A binder to this site on a Campylobacterales toxin of the type II toxin-antitoxin RelE/ParE family has to cover nonpolar side chains while accommodating the charged groups among them. On the target's helices, leucines and phenylalanines lie beside carboxylates, which are costly to bury without a polar partner, and the neighbouring strands carry charges of both signs.

The target sequence is: MQILKTTRFLEELEVILDFIAQDSLTQALLFFDKLDEVIFSLPDMPFKCRQSTKSNDANVRDLIFHGYVIPYRINHMKDRLEIIGIFSENEWGI

The starting binder is a nanobody (VHH) with the sequence: QVQLVESGGGLVQPGGSLRLSCAASGFYFSFYPMNWVRQPPGKGLEWVSGINPRGDETTYADSVEGRFTIIRDNDKKMVYLQMTSLKTEDTAVYYCARENYDEDDIDDGVLEVEGQGTQVTVSS

Predicted complex (target, then binder):
């Protein structure tokens, strides 16, 4: 199962990484590496995360990572996971 | 802000070689697939070549396959187009482009052209 990262996810992640890097480039790189590792593990158990509370689509799940919500869509027709975005938990659902 | 600056074009005879460069800034370069497109005189844009974020998967238009090589350097935020066996029909302004995927229309990437391009002229 392939992983496709949307431009929305990448741009939202860039903002978060820039924010962390203002304090520590090392911490920004560590955040990215750990997040990417977790995302890369999703194809093994794509339904292990809870269904999104803000989506009517049962194929949209939320990965929770260090206070961030990463919605992703399971696309069975294309045999891929589509990483939709990354938001702080307080901003999810707006 | 996405910035793409192309260079390395010039006047060359048929059969000659050139290497184009594209310097990227204003975004996390290693996150995105990159492409070369070209605009021949009096014509629209045509796709030339693409490369994935890691740099280990490349694609080429039929008209350039075997003659052109796309390469990227993620540390320097550069993409290159090595051109050999140039033909008069390769005459064009060459642009690099970032490949984007919209969450509502994921199946088709959209090529984002931001630079001024670099002119390649192949003439006897």
């Amino acid at each position: 199962m392939q992983i496709l990262k949307t431009t929305r996810f990448l741009e939202e992640l860039e903002v978060i990484l820039d924010f962390i890097a203002q304090d520590s480039l090392t911490q920004a790189l560590l955040f990215f590496d750990k997040l990417d590792e977790v995302i890369f593990s999703l194809p093994d158990m794509p339904f292990k995360c809870r269904q999104s509370t803000k989506s009517n689509d049962a194929n949209v799940r939320d990965l929770i990572f260090h206070g961030y919500v990463i919605p992703y869509r399971i696309n069975h027709m294309k045999d891929r996971l589509e990483i939709i975005g990354i938001f702080s938990e307080n901003e999810w659902g707006i | 802000q996405v910035q793409l600056v192309e260079s390395g074009g010039g006047l060359v005879q048929p059969g000659g070689s050139l290497r184009l460069s594209c310097a990227a800034s204003g975004f996390y370069f290693s996150f995105y697939p990159m492409n070369w497109v070209r605009q021949p005189p009096g014509k629209g844009l045509e796709w030339v070549s693409g490369i994935n974020p890691r740099g280990d998967e490349t694609t080429y238009a039929d008209s350039v396959e075997g003659r052109f090589t796309i390469i990227r350097d993620n540390d320097k935020k550069m993409v290159y187009l090595q051109m050999t066996s140039l033909k008069t029909e390769d005459t064009a302004v060459y642009y690099c482009a970032r490949e984007n995927y919209d969450e509502d229309d994921i199946d088709d990437g959209v090529l984002e052209v931001e630079g001024q391009g670099t002119q390649v002229t192949v003439s006897s």

Residues are numbered sequentially along each chain, not by an antibody scheme, and mutations always refer to the binder. All structures and binding outcomes here are computed predictions, not measurements. Each design is made from and compared with the baseline, the best design so far.

The first design is F27Y+F31T+R98T+Y101W. In the starting binder, Phe27 grazes target Glu14, and Phe31 rests on a helical patch of target Leu10, Leu13, Glu14, Leu17 and Phe32. Binder Arg98 forms a salt bridge with target Glu11, while Tyr101 lies against target Leu4 and hydrogen-bonds through its backbone to Thr7. Predicted affinity decreases sharply, and no reliable bound pose emerges. A small, polar threonine probably covers the helical patch poorly, although the four effects cannot be separated.

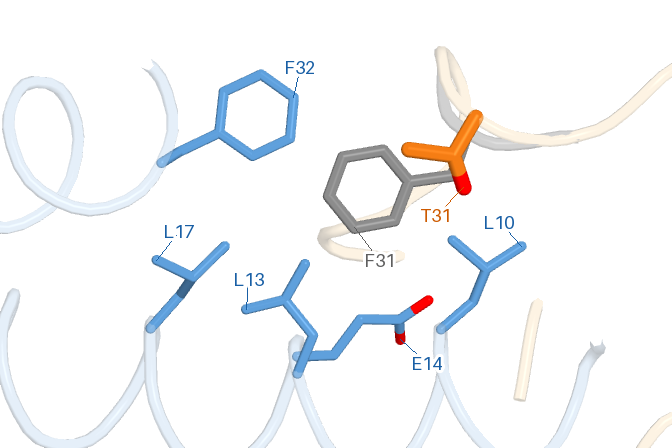
F31T overlaid on the baseline pose near target Leu10, Leu13, Leu17 and Phe32, with the old side chain gray, the new one orange and target residues blue. Dashes in these pictures mark polar contacts in a single prediction; the text follows the consensus of the predictions, so the two can differ.

Y28N replaces a binder tyrosine that lies along target Glu14, Leu17 and Asp18 and hydrogen-bonds to Asp18. The result is a far poorer predicted binder that cannot be placed with confidence. Asparagine can still form hydrogen bonds, so the loss suggests that the reach and surface of the ring matter.

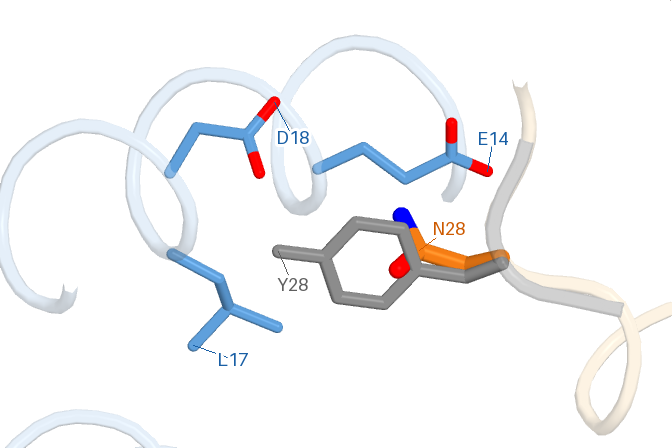
Y28N overlaid on the baseline pose beside target Glu14, Leu17 and Asp18.

F31M exchanges the binder ring on the leucine-rich helical patch for a flexible thioether chain. Predicted affinity decreases, and the pose becomes uncertain. Hydrophobicity alone appears insufficient here, perhaps because methionine fits differently or gives up more freedom on binding.

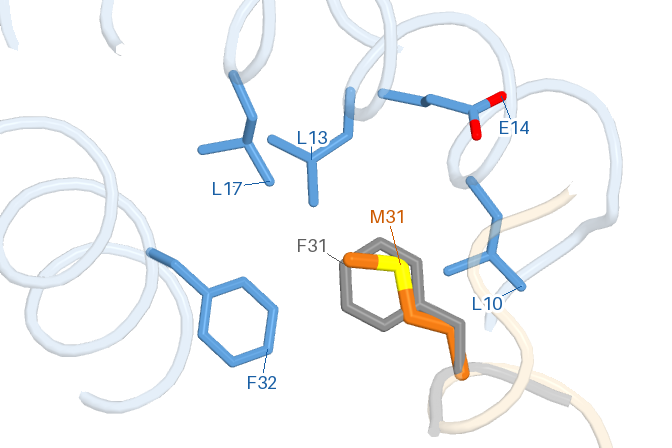
F31M among target Leu10, Leu13, Glu14, Leu17 and Phe32.

Y28W+F31L+Y101H+I106L alters both parts of the interface. Binder Tyr28 and Phe31 face the helices, Tyr101 meets target Leu4 and Thr7, and Ile106 sits against target Leu4, Thr6 and Glu82. Predicted affinity is essentially unchanged, so the starting sequence remains the baseline. Trp28 reaches target Ala21 and adds a backbone hydrogen bond with Glu14, whereas Leu31 lacks the contact with target Leu10. Binder Asp107 gains a salt bridge to target Lys78 as Arg98 loses its own, so gains and losses may cancel.

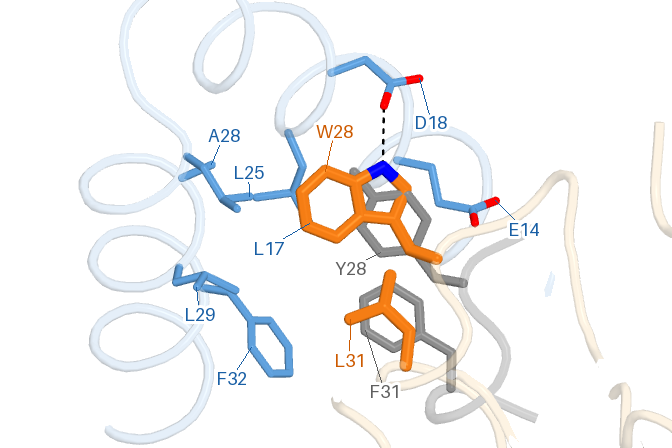
Y28W and F31L with target residues including Glu14, Leu17, Asp18 and Phe32.

In Y28R+E103S+I106Y, the mutations at binder Tyr28 and Ile106 are joined by one at Glu103, which contacts target Thr6 and Ile84 and pairs with Arg8. This design is a much poorer predicted binder, with no dependable pose. Removing both an aromatic contact and a salt bridge could be responsible, as could crowding by the larger residue at 106.

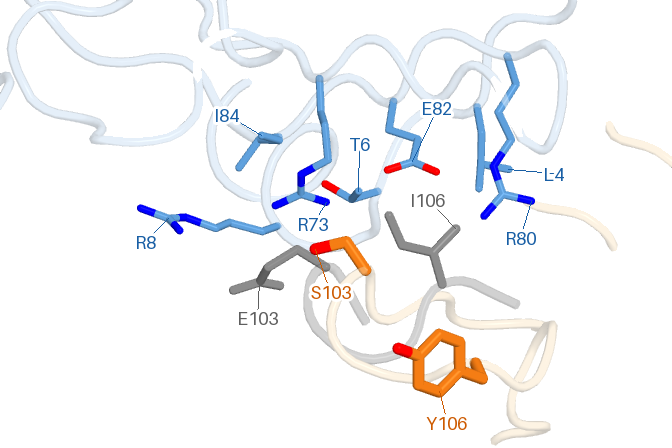
I106Y and E103S overlaid on the baseline pose near target Leu4, Thr6, Arg8 and Glu82.

Y28V+Y32T+R98N+Y101S shortens four binder side chains. Tyr32 touches target Leu10 and hydrogen-bonds to Glu14, and the others contact target Asp18, Glu11 and Leu4 as described above. A large decrease in predicted affinity follows. The complex is no longer well defined, plausibly because the small replacements cannot span the surface that three rings and an arginine cover.

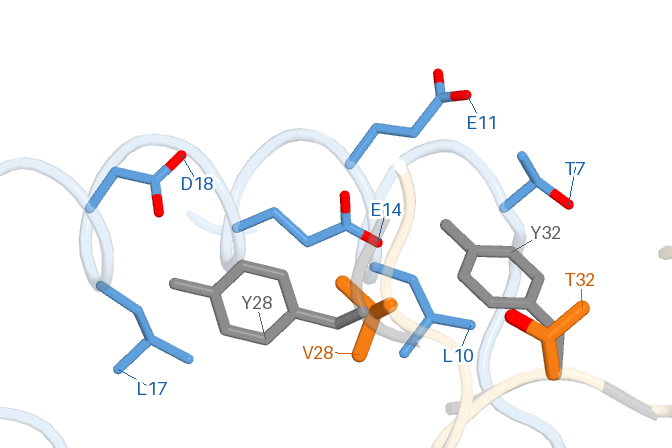
Y28V and Y32T overlaid on the baseline pose along target Leu10, Glu14, Leu17 and Asp18.

F31D+Y32I+I106L+D107I changes two binder rings on the helices, the isoleucine on the strands, and Asp107, which forms a salt bridge with target Arg80. Predicted affinity falls steeply, and the binder has no credible placement. The likely costs include a carboxylate set among leucines near target Glu14 and the loss of polar partners for Glu14 and Arg80.

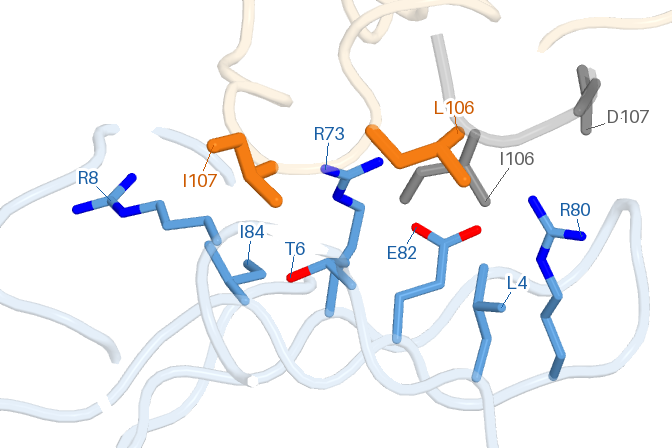
I106L and D107I near target Leu4, Thr6, Arg80 and Glu82.

Y32H puts a smaller ring where the binder's tyrosine meets target Leu10 and Glu14. It gives a far poorer predicted binder whose contacts cannot be assigned. Imidazole may be too short and too polar to cover the leucine while reaching the carboxylate.

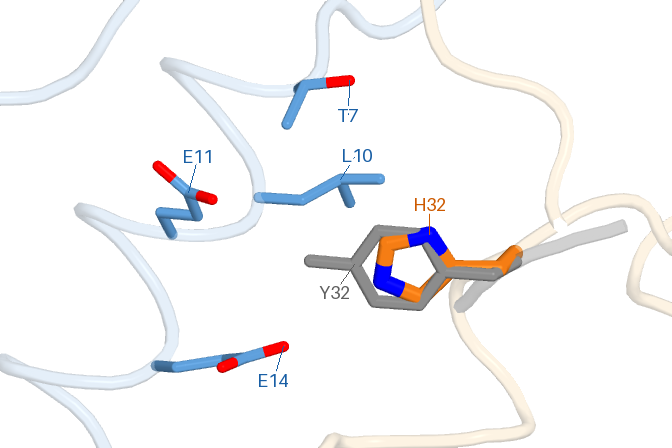
Y32H beside target Thr7, Leu10, Glu11 and Glu14.

Y101H makes the same substitution where the binder lies against target Leu4 and bonds to Thr7. Predicted affinity increases, and this design becomes the baseline. His101 keeps the Leu4 contact and the backbone hydrogen bonds, and binder Asp107 gains a salt bridge to target Lys78. The unchanged local contacts do not explain the gain, but the smaller ring may let the loop settle closer to that lysine.

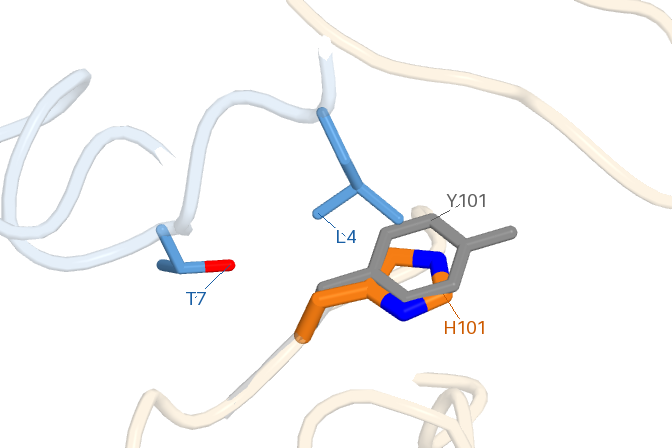
Y101H with target Leu4 and Thr7.

With His101 in place, Y32W enlarges the binder ring that rests on target Leu10 and Glu14 and hydrogen-bonds to the latter. Predicted affinity decreases greatly. No trustworthy pose is available to show why, although the indole may be hard to accommodate among its present neighbours.

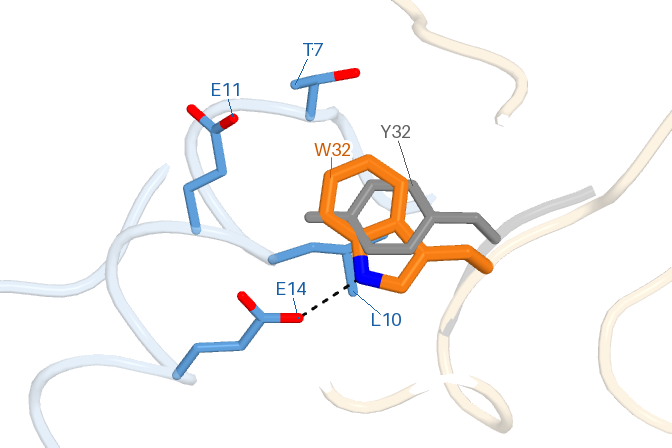
Y32W beside target Thr7, Leu10, Glu11 and Glu14.

Y28P+F31L+Y32D+D107A replaces the binder's three main rings on the helices and the aspartate that pairs with target Lys78 and Arg80. The design is a much poorer predicted binder, and its pose is unresolved. Proline may distort the loop, Asp32 may repel target Glu14, and alanine cannot form salt bridges.

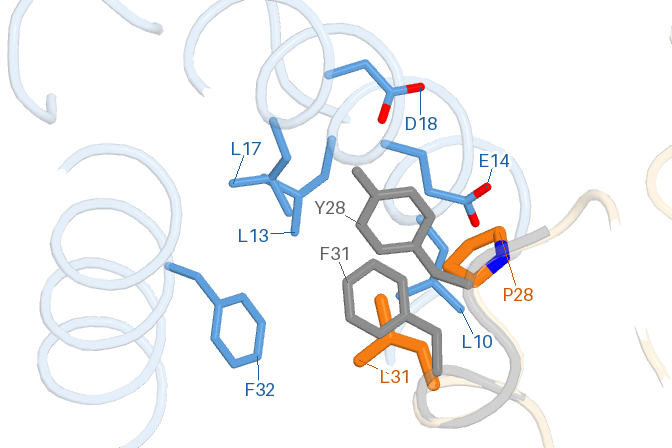
F31L and Y28P overlaid on the baseline pose near target Leu13, Leu17, Asp18 and Phe32.

Y28W+Y32W+N100L enlarges both binder tyrosines around target Glu14 and replaces Asn100, which leans on target Thr7. Predicted affinity stays about level, and the mutations are not retained. Trp28 adds a backbone hydrogen bond with Glu14, and Trp32 spreads over target Thr7, Leu10, Glu11 and Glu14. Leu100 only brushes Thr7, binder Phe31 leaves target Leu10, and the Arg98 salt bridge is lost. Trp32 is thus tolerated in this company, which implies that its fit depends on other binder residues.

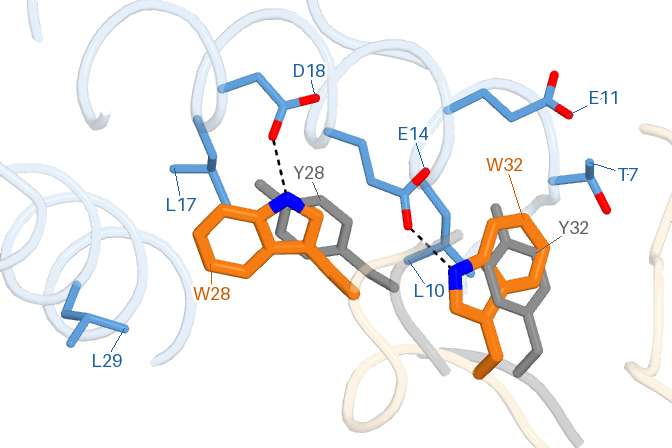
Y28W and Y32W along target Thr7, Leu10, Glu14, Leu17 and Asp18.

Y28W+S30R+F31L changes binder Tyr28 and Phe31, both in contact with target Glu14 and Leu17, together with Ser30, which has no stable partner. This is a better predicted binder, and all three mutations are carried forward. Trp28 hydrogen-bonds with target Glu14 and Asp18 and extends to Ala21 and Leu25. Arg30 lies against target Leu29 and Phe32, presumably using its long aliphatic stem, while Leu31 occupies the leucine patch. Elsewhere, binder Arg54 gains contact with target Phe40, Arg98 loses its bridge to target Glu11, and Glu103 loses a backbone hydrogen bond with target Arg73. Wider coverage of the helices probably outweighs these losses, though no single mutation can be credited.

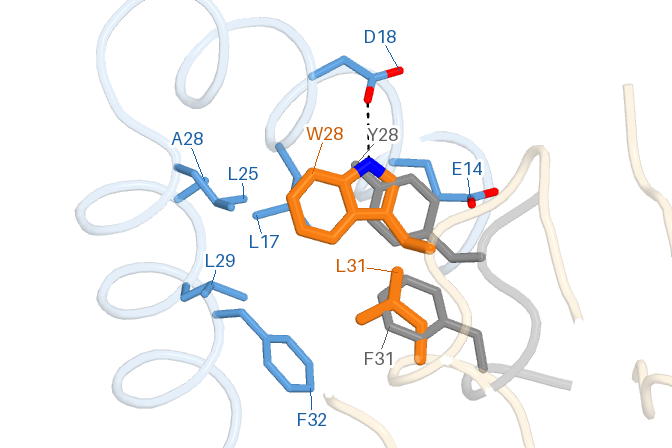
Y28W and F31L with target Glu14, Leu17, Asp18, Leu25, Leu29 and Phe32.

Y32W is next applied to this baseline, in which binder Tyr32 still contacts target Leu10 and Glu14. Predicted affinity increases, and Trp32 is kept. The indole preserves the hydrogen bond to Glu14 and also covers target Thr7 and Glu11, while binder Asn100 gains a hydrogen bond to Thr7. Since the same mutation is strongly unfavourable beside Tyr28, Ser30 and Phe31, the remodelled loop appears to give the larger ring room or a better angle.

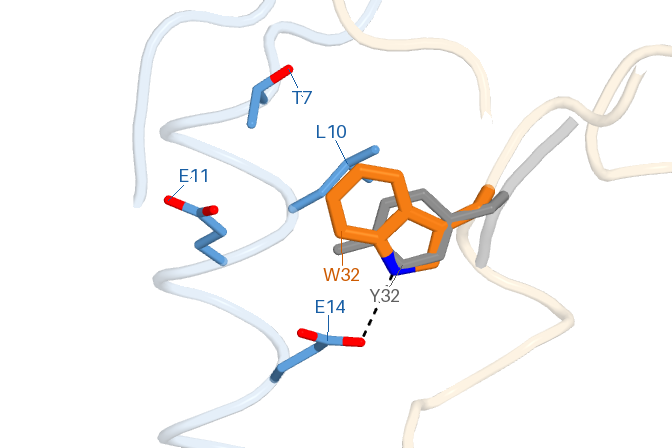
Y32W against target Thr7, Leu10, Glu11 and Glu14.

I106L moves the branch point of the binder side chain that touches target Leu4, Thr6 and Glu82. There is no appreciable change in predicted affinity, and the baseline stands. Leucine keeps Leu4 and Glu82 but loses Thr6, suggesting that this last contact contributes little.

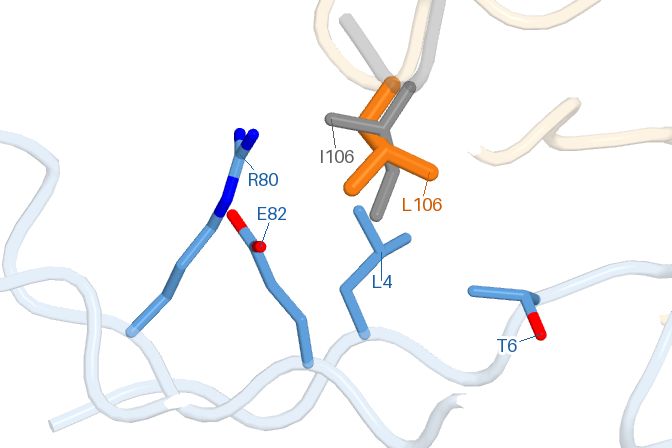
I106L near target Leu4, Thr6, Arg80 and Glu82.

N100L+I106L+G109P+V110I combines that exchange with mutations at binder Asn100, hydrogen-bonded to target Thr7, and at Gly109 and Val110, neither of which touches the target consistently. The combination is a better predicted binder and becomes the baseline. Its contacts do not account for this: Leu100 scarcely meets Thr7, Leu106 behaves as before, and Pro109 and Ile110 gain no lasting partner. Proline in place of glycine might stiffen the loop in a useful shape, but that mutation is not tested alone.

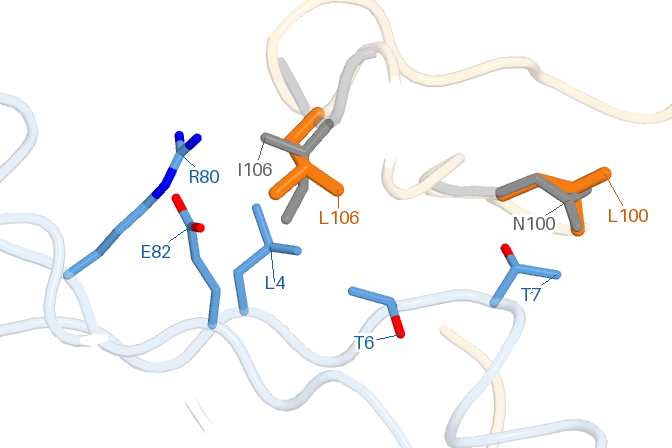
I106L and N100L with target Leu4, Thr6, Thr7 and Glu82.

L31F restores the original ring where the binder's leucine now contacts target Leu13, Leu17 and Phe32. Predicted affinity decreases sharply. Phe31 misses Leu13, binder Arg30 comes away from target Phe32, and binder Arg54 from target Phe40. The ring that suits the starting loop seems too bulky for the remodelled one and may hold its neighbours off the surface.

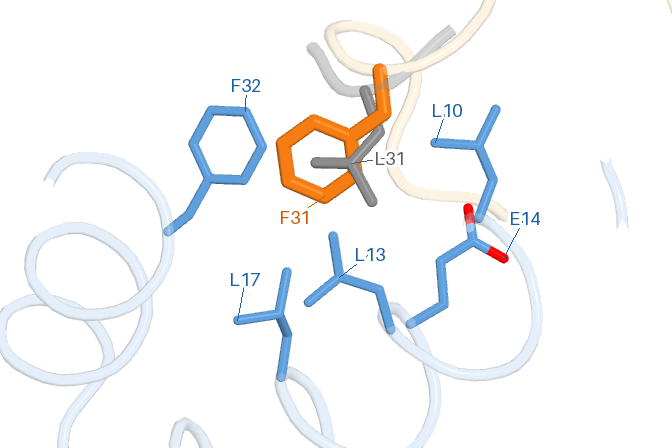
L31F among target Leu10, Leu13, Glu14, Leu17 and Phe32.

W28R+R30S+L100Q+H101Y affects binder Trp28, stretching from target Glu14 to Leu25, and Arg30, on target Leu29 and Phe32, as well as Leu100 and His101 near target Thr7. The outcome is a far poorer predicted binder. Arg28 forms a salt bridge with target Asp18 but gives up Ala21 and Leu25, Ser30 finds no partner, and binder Arg54 leaves target Phe40. Contacts at 100 and 101 are unchanged. Lost helical coverage is a likely cause, and reversing the favourable Y101H may add to it.

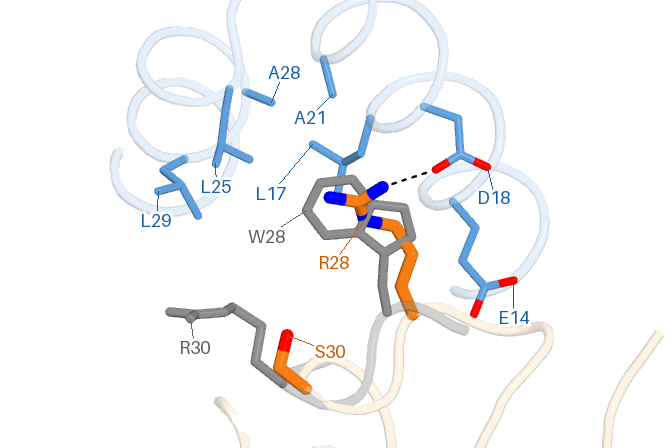
W28R and R30S with target Glu14, Asp18, Ala21, Leu25 and Leu29.

D107E adds a methylene to the binder side chain that pairs with target Lys78 and Arg80. Predicted affinity is about the same, so Asp107 stays. Glutamate maintains both salt bridges, probably because its flexible partners adjust to the extra length.

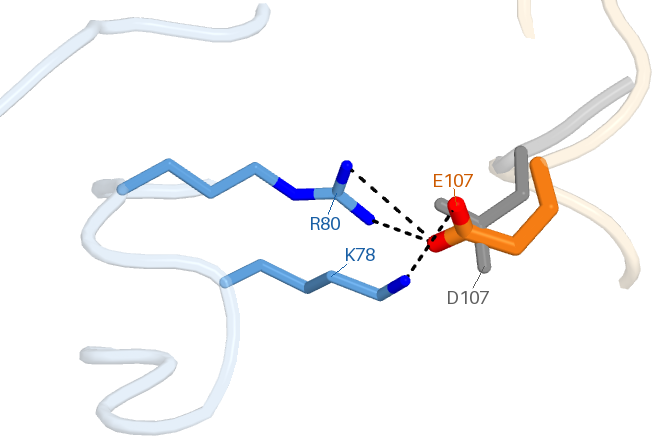
D107E with target Lys78 and Arg80.

The best design overall is Y28W+S30R+F31L+Y32W+N100L+Y101H+I106L+G109P+V110I. It is a far better predicted binder than the starting nanobody, and its interface is modelled with confidence.

Its sequence is: QVQLVESGGGLVQPGGSLRLSCAASGFWFRLWPMNWVRQPPGKGLEWVSGINPRGDETTYADSVEGRFTIIRDNDKKMVYLQMTSLKTEDTAVYYCARELHDEDDLDDPILEVEGQGTQVTVSS

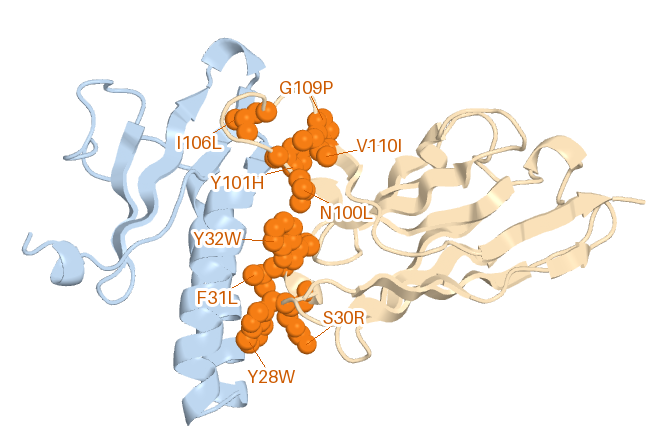
The final complex, with the target pale blue, the binder pale orange and side chains that differ from the start as orange spheres.

The predictions favour a binder that covers the target's helices broadly, using rings that also hydrogen-bond to the acids there. Tryptophan serves at binder position 28, from target Glu14 and Asp18 out to Leu25, and at 32, over target Leu10 and Glu14. Between them, a compact leucine at 31 fits target Leu13, Leu17 and Phe32, and a long arginine at 30 reaches target Leu29. These preferences are coupled, since Trp32 improves predicted affinity only once Trp28, Arg30 and Leu31 are present. Binder Arg54 extends the interface to target Asp36 and Phe40, whereas the Arg98 salt bridge appears dispensable.

Toward the strands, the favoured binder has histidine at 101 with its backbone bonded to target Thr7, glutamate at 103 facing target Arg8, leucine or isoleucine at 106 on target Leu4, and either acid at 107 for target Lys78 and Arg80. Leu100, Pro109 and Ile110 are supported only as a group with Leu106. The predictions argue against smaller side chains at 28 or 32, against methionine at 31 in the starting loop or phenylalanine there in the remodelled one, and, on the weaker evidence of combined mutations, against a polar residue at 31 or removal of the acids at 103 and 107.